The binder covers a mixed surface around the active site of a 4-hydroxybenzoyl-CoA thioesterase family protein from Acetobacteraceae. An exposed strand edge runs along one side, with a short stretch of helix beside it and a loop of polar and hydrophobic residues beyond.

Target sequence: MSDFARRFLVHWNDCDPARIVFHANFIRWMDEGFTDMTRARGVDFRALAEADPHFRGSPLVDLRCAFRAPARFGDMLEHRIAPPAFSGGRSFRLAHRFLLDDGTLVAEGEQTRIWGRDEGQGLRAVEMPDEIRARLAG

Starting binder, 77 residues: FRYREITIRPKDGDPAKAPVIRELIRRILAHQGDLDPYMNDDSPEGQAEARRLQRAFAERMERWAAELGVELIVIMD

In silico complex, binder last:
Amino acid sequence: MSDFARRFLVHWNDCDPARIVFHANFIRWMDEGFTDMTRARGVDFRALAEADPHFRGSPLVDLRCAFRAPARFGDMLEHRIAPPAFSGGRSFRLAHRFLLDDGTLVAEGEQTRIWGRDEGQGLRAVEMPDEIRARLAG
Amino acid sequence: FRYREITIRPKDGDPAKAPVIRELIRRILAHQGDLDPYMNDDSPEGQAEARRLQRAFAERMERWAAELGVELIVIMD
């Protein structure tokens, strides 16, 4: 199993007054990278929702983000997501890292997500299908 | 003056409240530009005002978290 990785450019709109990335954008980028990873691994949330009207995707239930070094307008960032750490069949954790081209660790964090359904009683964590777990693991 | 770490989770550990985490994140991102007026003011007065606004923003995030039932833990330098 290997990391999922993507690269993107830091834009003006990503930065705070000091021309350093506004910290919440790493949180946004963790979500966007998860979506990119799931699509790359053949997990199609739209199709899953179409097949099951009670499916609610993979909601966040815990988020931690640590900021190690600044990233600035014009930097290229490499975003890496480690293979998911499954905790039973209903939840998993994703470790994220953001690196500059010179290898500097800019930020790292962890998402805890569940496999979600709502049958009218509120969102619940439910067992993930084995095929989906296998695809997310890469 | 920088944030070192942010933790966001449902206050009672209740997975049913997971959607409120996304709403908190949305609010934070929608107000990123509130600090832009001080971006290019390097004077002592400008820097003091930027710090004041950064603290006011942290307080606003705390108020949003309280409204939504979300635990927000911010560690600063």

The binder's first strand pairs with target residues Leu63 to Phe67, while its first helix lies across target Ile27, Ala24 and Phe22 and reaches Pro17. All structures and effects on binding described here are computed from a model's assessment of the interface, and none is measured. Each variant mutates one binder residue in the incumbent, the best design up to that point.

## Variant 1: Ile8Trp

Ile8Trp, in the binder's first strand, is predicted to be severely damaging. Ile8 pairs its backbone with target Leu63 and also packs against that residue. With tryptophan, the model finds no reliable placement for the binder, so there are no new contacts to interpret. The indole may be too bulky for this spot.

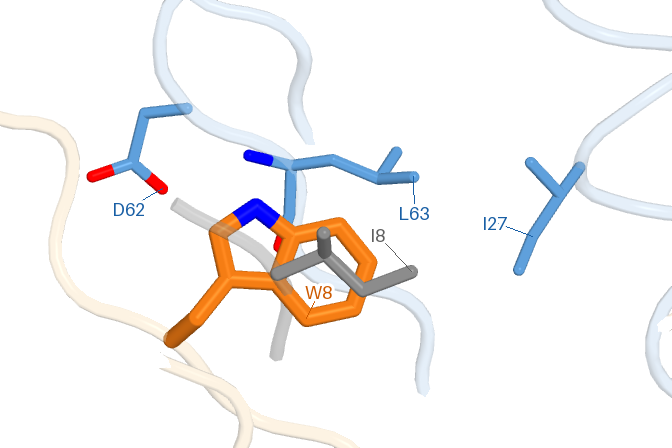
Ile8Trp overlaid on the earlier pose near target Ile27, Asp62 and Leu63, with the old side chain gray, the new one orange and target residues blue. Throughout, dashed lines are the polar contacts of just the one model drawn; the text follows the consensus of the predictions, so the two can differ.

## Variant 2: Ile8Arg

Ile8Arg scores far below the incumbent. The binder shifts, and Arg8 makes a backbone hydrogen bond to target Arg64 in place of the contacts with Leu63. Further along the strand, binder Arg4 loses its pairing with target Phe67, and new contacts elsewhere do not compensate. Both replacements at position 8 suggest that the strand pairing needs a compact hydrophobic side chain here.

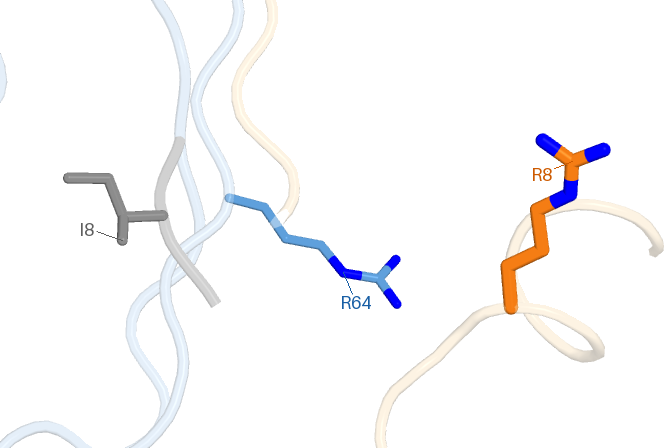
Ile8Arg beside target Arg64, with the old binder overlaid on the new pose.

## Variant 3: Gln32Lys

Gln32Lys, in the first helix, is computed to be strongly favorable and becomes the incumbent. Gln32 hydrogen-bonds to the backbone of target Asn13 and Cys15 and to Asn25, while resting on Phe22. Lysine gives up the Asn25 bond, keeps the others and adds packing against Cys15.

Since both residues reach the same backbone, the gain plausibly comes from charge. An ammonium group is a strong partner for carbonyl oxygens, and this target loop also carries the acidic Asp14 and Asp16.

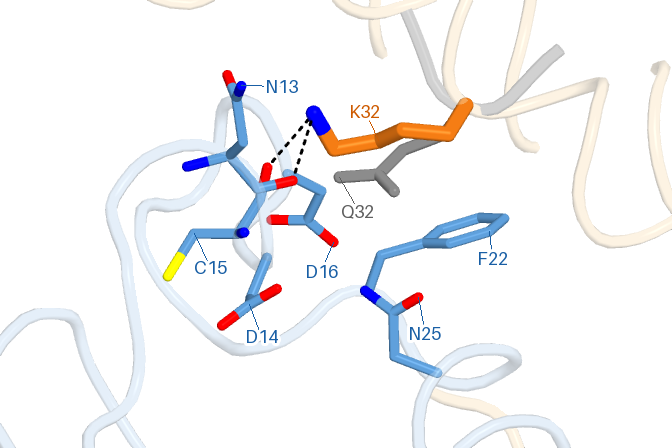
Gln32Lys among target Asn13, Asp14, Cys15, Asp16, Phe22 and Asn25.

## Variant 4: Ala50Glu

Ala50Glu, in the second helix, gives a much poorer predicted binder. Ala50 packs against target Pro17, whereas glutamate finds no lasting partner. Binder Leu35 also loses Pro17, and binder His31 loses Phe22. A longer, charged side chain probably disrupts the close nonpolar fit around the proline.

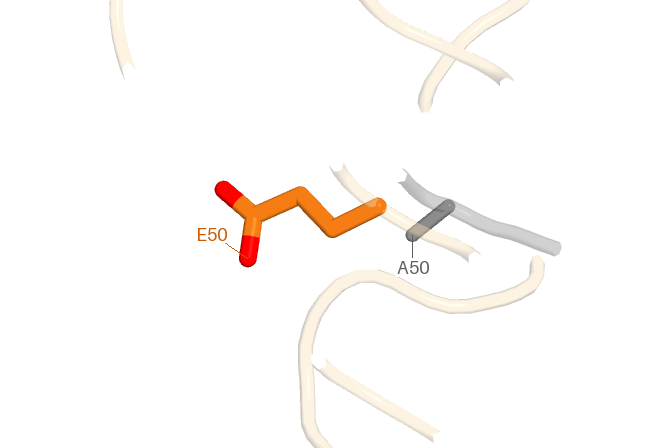
Ala50Glu with the old binder overlaid on the new pose and no target residue near enough to draw.

## Variant 5: Arg22Lys

Arg22Lys, in the first helix, is predicted to be tolerated, with no gain to displace the incumbent. Arg22 forms a salt bridge with target Asp31 but also lies near the like-charged Arg113. Lysine keeps no persistent contact with either. The attraction and repulsion may have offset each other, or the bridge may simply contribute little.

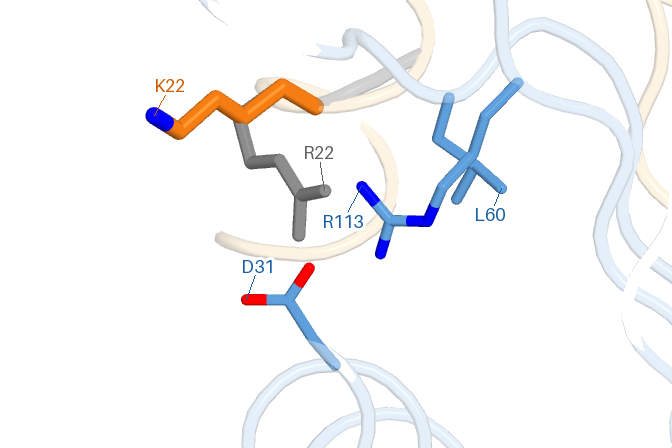
Arg22Lys near target Asp31, Leu60 and Arg113.

## Variant 6: Asp42Lys

Asp42Lys, in the loop after the first helix, scores about level with the incumbent and is not carried forward. The charge reversal removes a salt bridge to target Arg19, and Lys42 makes no regular contact with the target. Binder Tyr38 and Ala50 also come off Pro17, while binder Phe57 gains Phe22. The bridge appears dispensable, as ion pairs exposed to water often are.

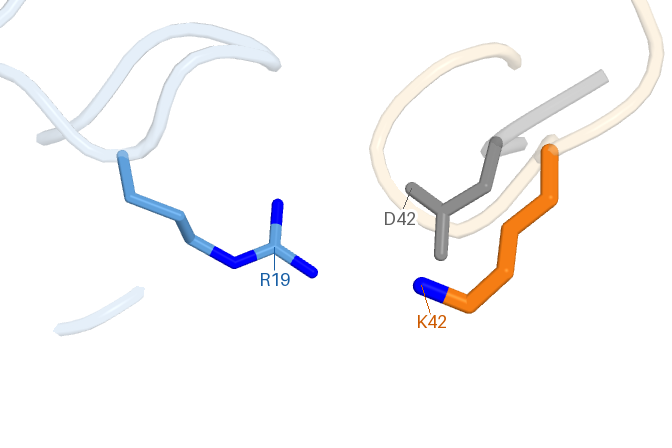
Asp42Lys beside target Arg19.

## Variant 7: Phe57Tyr

Phe57Tyr, in the second helix, is computed to be neutral, so phenylalanine stays. Phe57 touches target Phe22 in the starting design, but has no consistent contact in the incumbent, and neither does tyrosine. The added hydroxyl seems to find no partner on the target. Binder Met39 loses a backbone hydrogen bond to target Arg19 without evident cost.

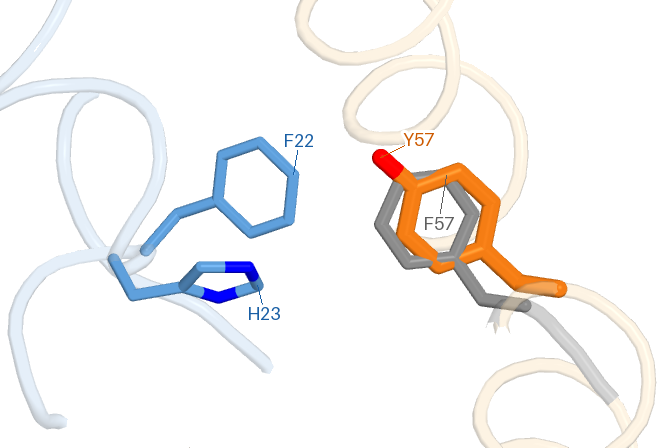
Phe57Tyr near target Phe22 and His23.

## Variant 8: Lys32Met

Lys32Met is expected to be a weaker binder than the incumbent. Methionine is similarly long and flexible, but it has no charge and its side chain cannot donate a hydrogen bond. It leaves the target's Asn13 and Cys15 backbone and settles against Ala24 and Asn25, while binder Leu35 and Tyr38 lose Pro17. This suggests that lysine's tip helps hold the helix against the target loop.

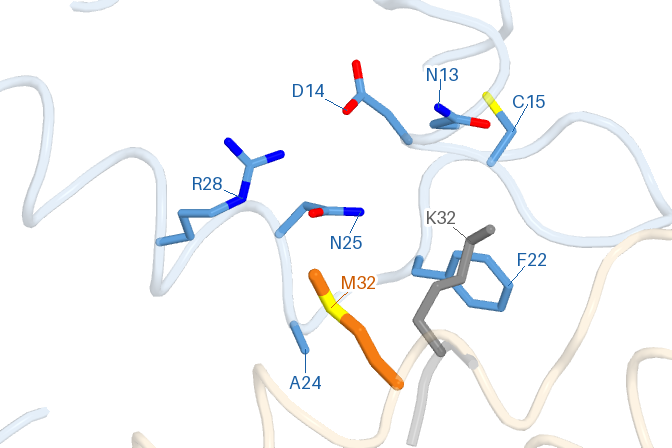
Lys32Met with target Asn13, Cys15, Phe22, Ala24 and Asn25 among the surrounding residues.

## Variant 9: Ala18Phe

Ala18Phe, early in the first helix, is computed to be unfavorable. Alanine only grazes target Pro59, Leu60, Val61 and Leu123, while phenylalanine packs against Val61, Ile114 and Leu123. An aromatic ring looks well matched to this hydrophobic patch, and the contacts do not explain the decline. More packing does not guarantee a better prediction.

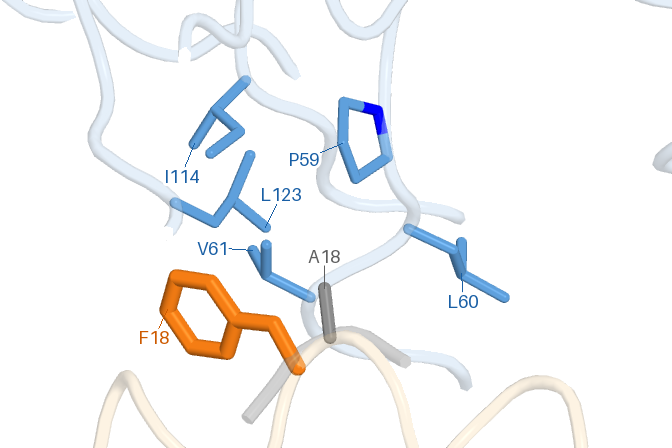
Ala18Phe facing target Pro59, Leu60, Val61, Ile114 and Leu123.

## Variant 10: Gly33Ala

Gly33Ala is predicted to be advantageous and joins Lys32 in the new incumbent. Neither glycine nor alanine makes a sustained target contact at this position in the first helix. Elsewhere, binder Ile6 regains its packing on target His23, while the Arg22 bridge to target Asp31 and the His31 contact with target Phe22 disappear.

These exchanges offer no clear explanation. Alanine favors helical structure much more than glycine does, so it may steady the turn that presents Lys32.

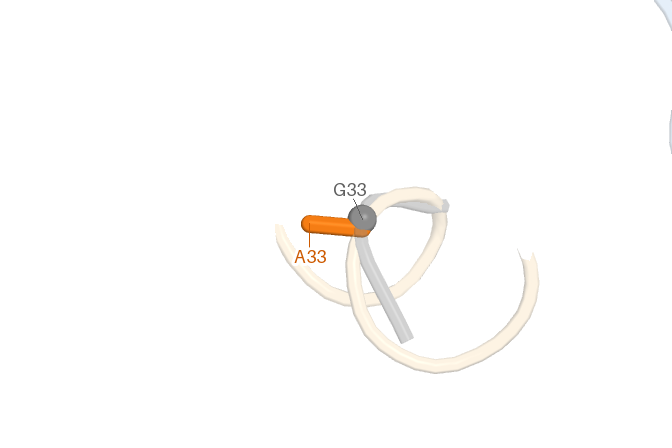
Gly33Ala, with no target residue near enough to draw.

## Variant 11: Ala16Ser

Ala16Ser, at the start of the first helix, scores much the same as the incumbent, which keeps its alanine. Both side chains just brush target Leu123. A leucine side chain offers the new hydroxyl no hydrogen bond, and the contact is probably too marginal for the added polarity to matter.

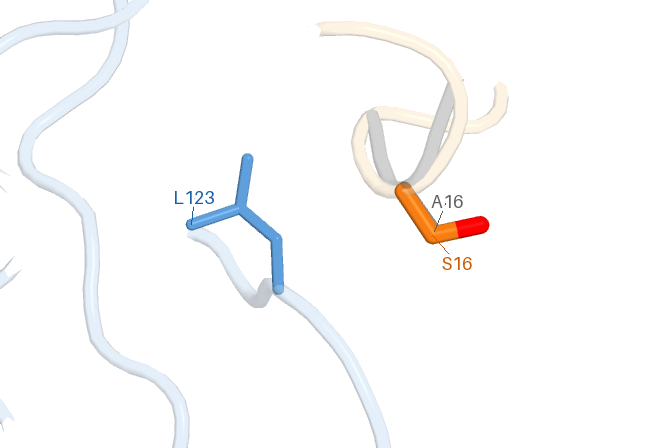
Ala16Ser beside target Leu123.

## Variant 12: Lys32Tyr

Lys32Tyr is a far poorer predicted binder. In the incumbent, Lys32 hydrogen-bonds to the backbone of target Cys15 and lies against Phe22. Tyrosine packs on Phe22 and Ala24 and bonds to Asn25, but the Cys15 link is gone, and binder Met39 loses target Trp12 and Cys15. A neutral hydroxyl on a rigid ring apparently cannot stand in for a flexible, charged donor.

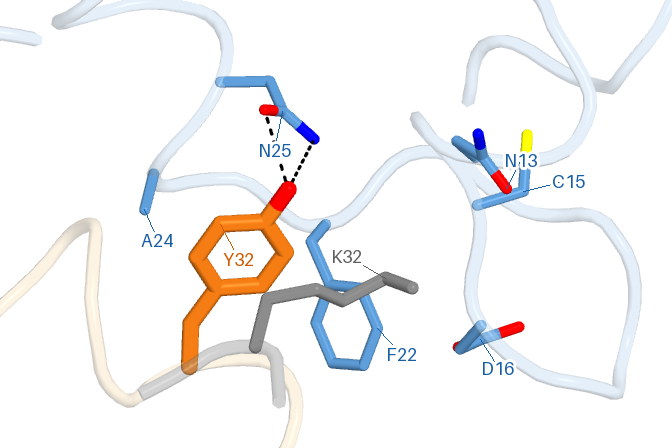
Lys32Tyr among target Asn13, Cys15, Asp16, Phe22, Ala24 and Asn25.

## Variant 13: Arg22Gln

Arg22Gln leaves predicted binding essentially unchanged and is set aside. Arg22 has already lost its bridge to target Asp31 in this incumbent, and glutamine establishes no contact of its own. Together with Arg22Lys, this indicates that the position needs neither arginine nor a positive charge.

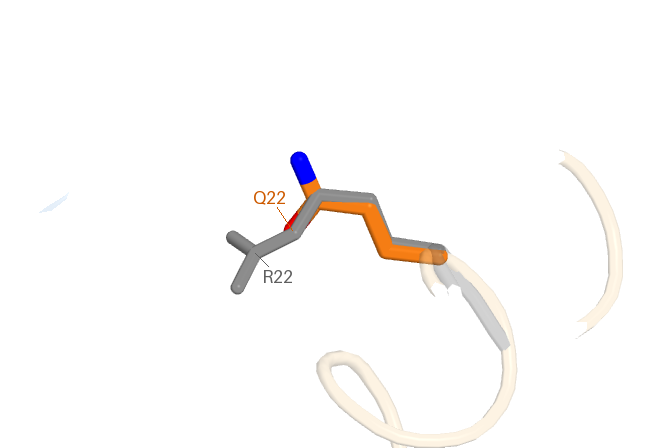
Arg22Gln, with no target residue within drawing range.

## Variant 14: Pro10Ala

Pro10Ala, at the end of the first strand, is predicted to be tolerated but no better, so proline remains. Pro10 makes only glancing contact with target Val61. Alanine, which has the backbone NH that proline lacks, packs on Val61 and forms a backbone hydrogen bond with it. Binder Pro15 also gains target Arg124 and Ala125. The longer pairing may be offset by the loss of proline's rigidity.

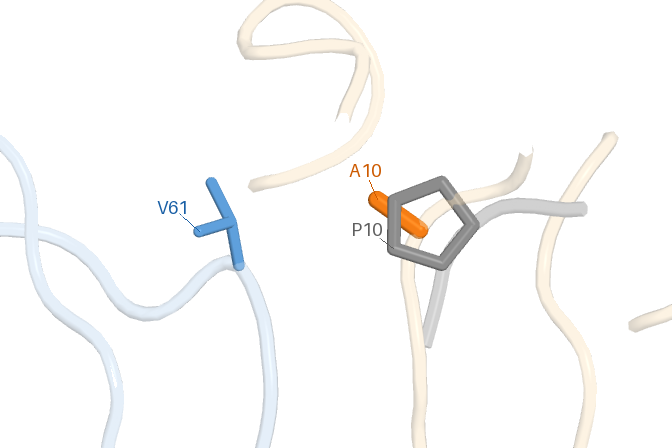
Pro10Ala beside target Val61.

## Variant 15: Lys32Leu

Lys32Leu is computed to be strongly unfavorable. Leucine keeps the packing on target Phe22 and touches Asn25, but its side chain cannot hydrogen-bond to the Cys15 backbone. Binder Leu35 also loses target Pro17, and Met39 loses target Trp12. As with methionine, hydrophobic contact seems a poor exchange for the link to the loop.

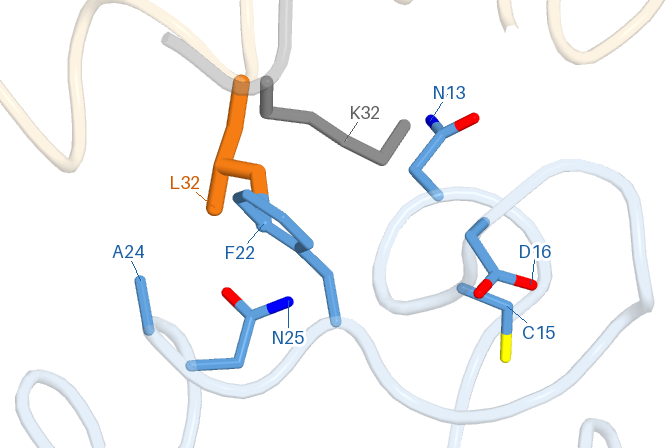
Lys32Leu among target Asn13, Cys15, Asp16, Phe22, Ala24 and Asn25.

## Variant 16: Met39Ile

Met39Ile, at the end of the first helix, scores below the incumbent. Methionine spreads across target Trp12, Cys15, Asp16 and Pro17 and makes a backbone hydrogen bond to Arg19. Isoleucine retains Trp12 and the hydrogen bond but loses the stretch from Cys15 to Pro17. Its shorter, branched side chain probably cannot follow the loop's contour.

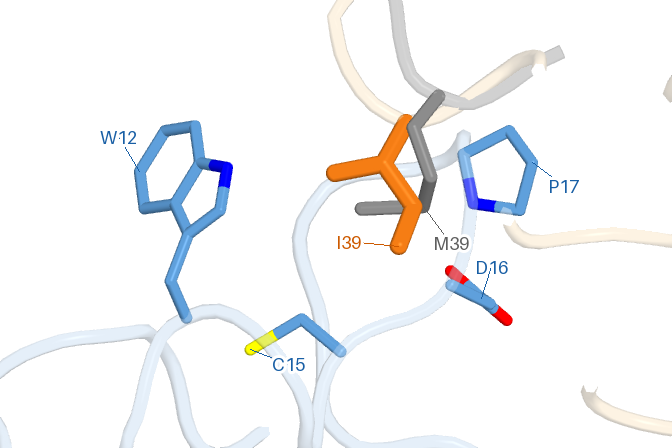
Met39Ile against target Trp12, Cys15, Asp16 and Pro17.

## Variant 17: Lys32Phe

Lys32Phe is expected to be a much weaker binder. The ring packs against target Phe22, Ala24 and Asn25 but gives up the hydrogen bond to Cys15, and binder Met39 loses its bond to target Arg19. Like methionine, tyrosine and leucine, phenylalanine sits by Asn25 without bonding to the loop backbone, which supports the inference that this site suits a charged donor.

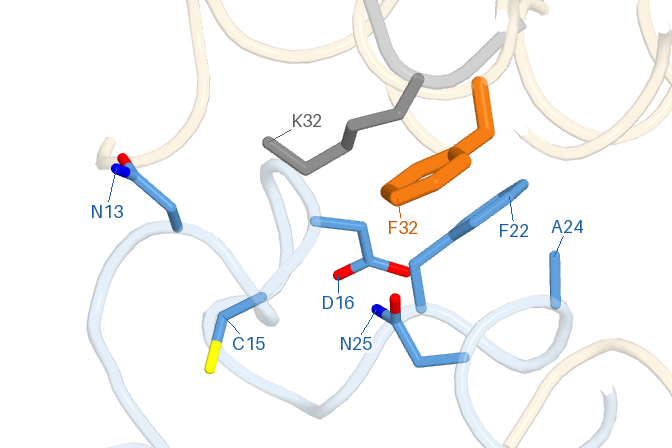
Lys32Phe among target Asn13, Cys15, Asp16, Phe22, Ala24 and Asn25.

## What this target wants from a binder

The best design overall carries Gln32Lys and Gly33Ala. It scores far above the starting binder, and its interface is modelled with confidence.

Final binder: FRYREITIRPKDGDPAKAPVIRELIRRILAHKADLDPYMNDDSPEGQAEARRLQRAFAERMERWAAELGVELIVIMD

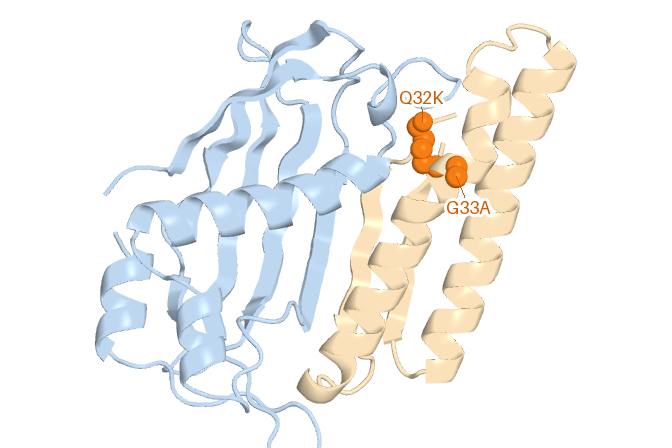
The whole final complex, with the target pale blue, the binder pale orange and the side chains at Gln32Lys and Gly33Ala as orange spheres.

The predictions favor a binder that holds both the target's strand edge and its loop around Cys15. At the strand, binder Arg4, Ile6 and Ile8 pair with target Phe67, Cys65 and Leu63. Position 8 appears to need a compact hydrophobic residue, with tryptophan and arginine both strongly disfavored. Binder Tyr3, Ile21, Ile25 and Leu29 add packing and Arg9 bridges to target Asp62, though none of these was mutated.

At the loop, the clearest preference is for lysine at binder position 32, lying along target Phe22 and bonding to the Cys15 backbone. Glutamine and all the hydrophobic or aromatic replacements tried are poorer in the model. Next door at position 33, alanine is preferred to glycine, probably for helix stability. The long, flexible Met39 covers the loop better than isoleucine, and the small Ala50 joins Leu35 and Tyr38 around target Pro17.

The predictions also argue against glutamate at binder position 50 and phenylalanine at 18. The mutations tried at 10, 16, 22, 42 and 57 make little computed difference, so those positions offer the most freedom, and the salt bridges to target Asp31 and Arg19 appear optional.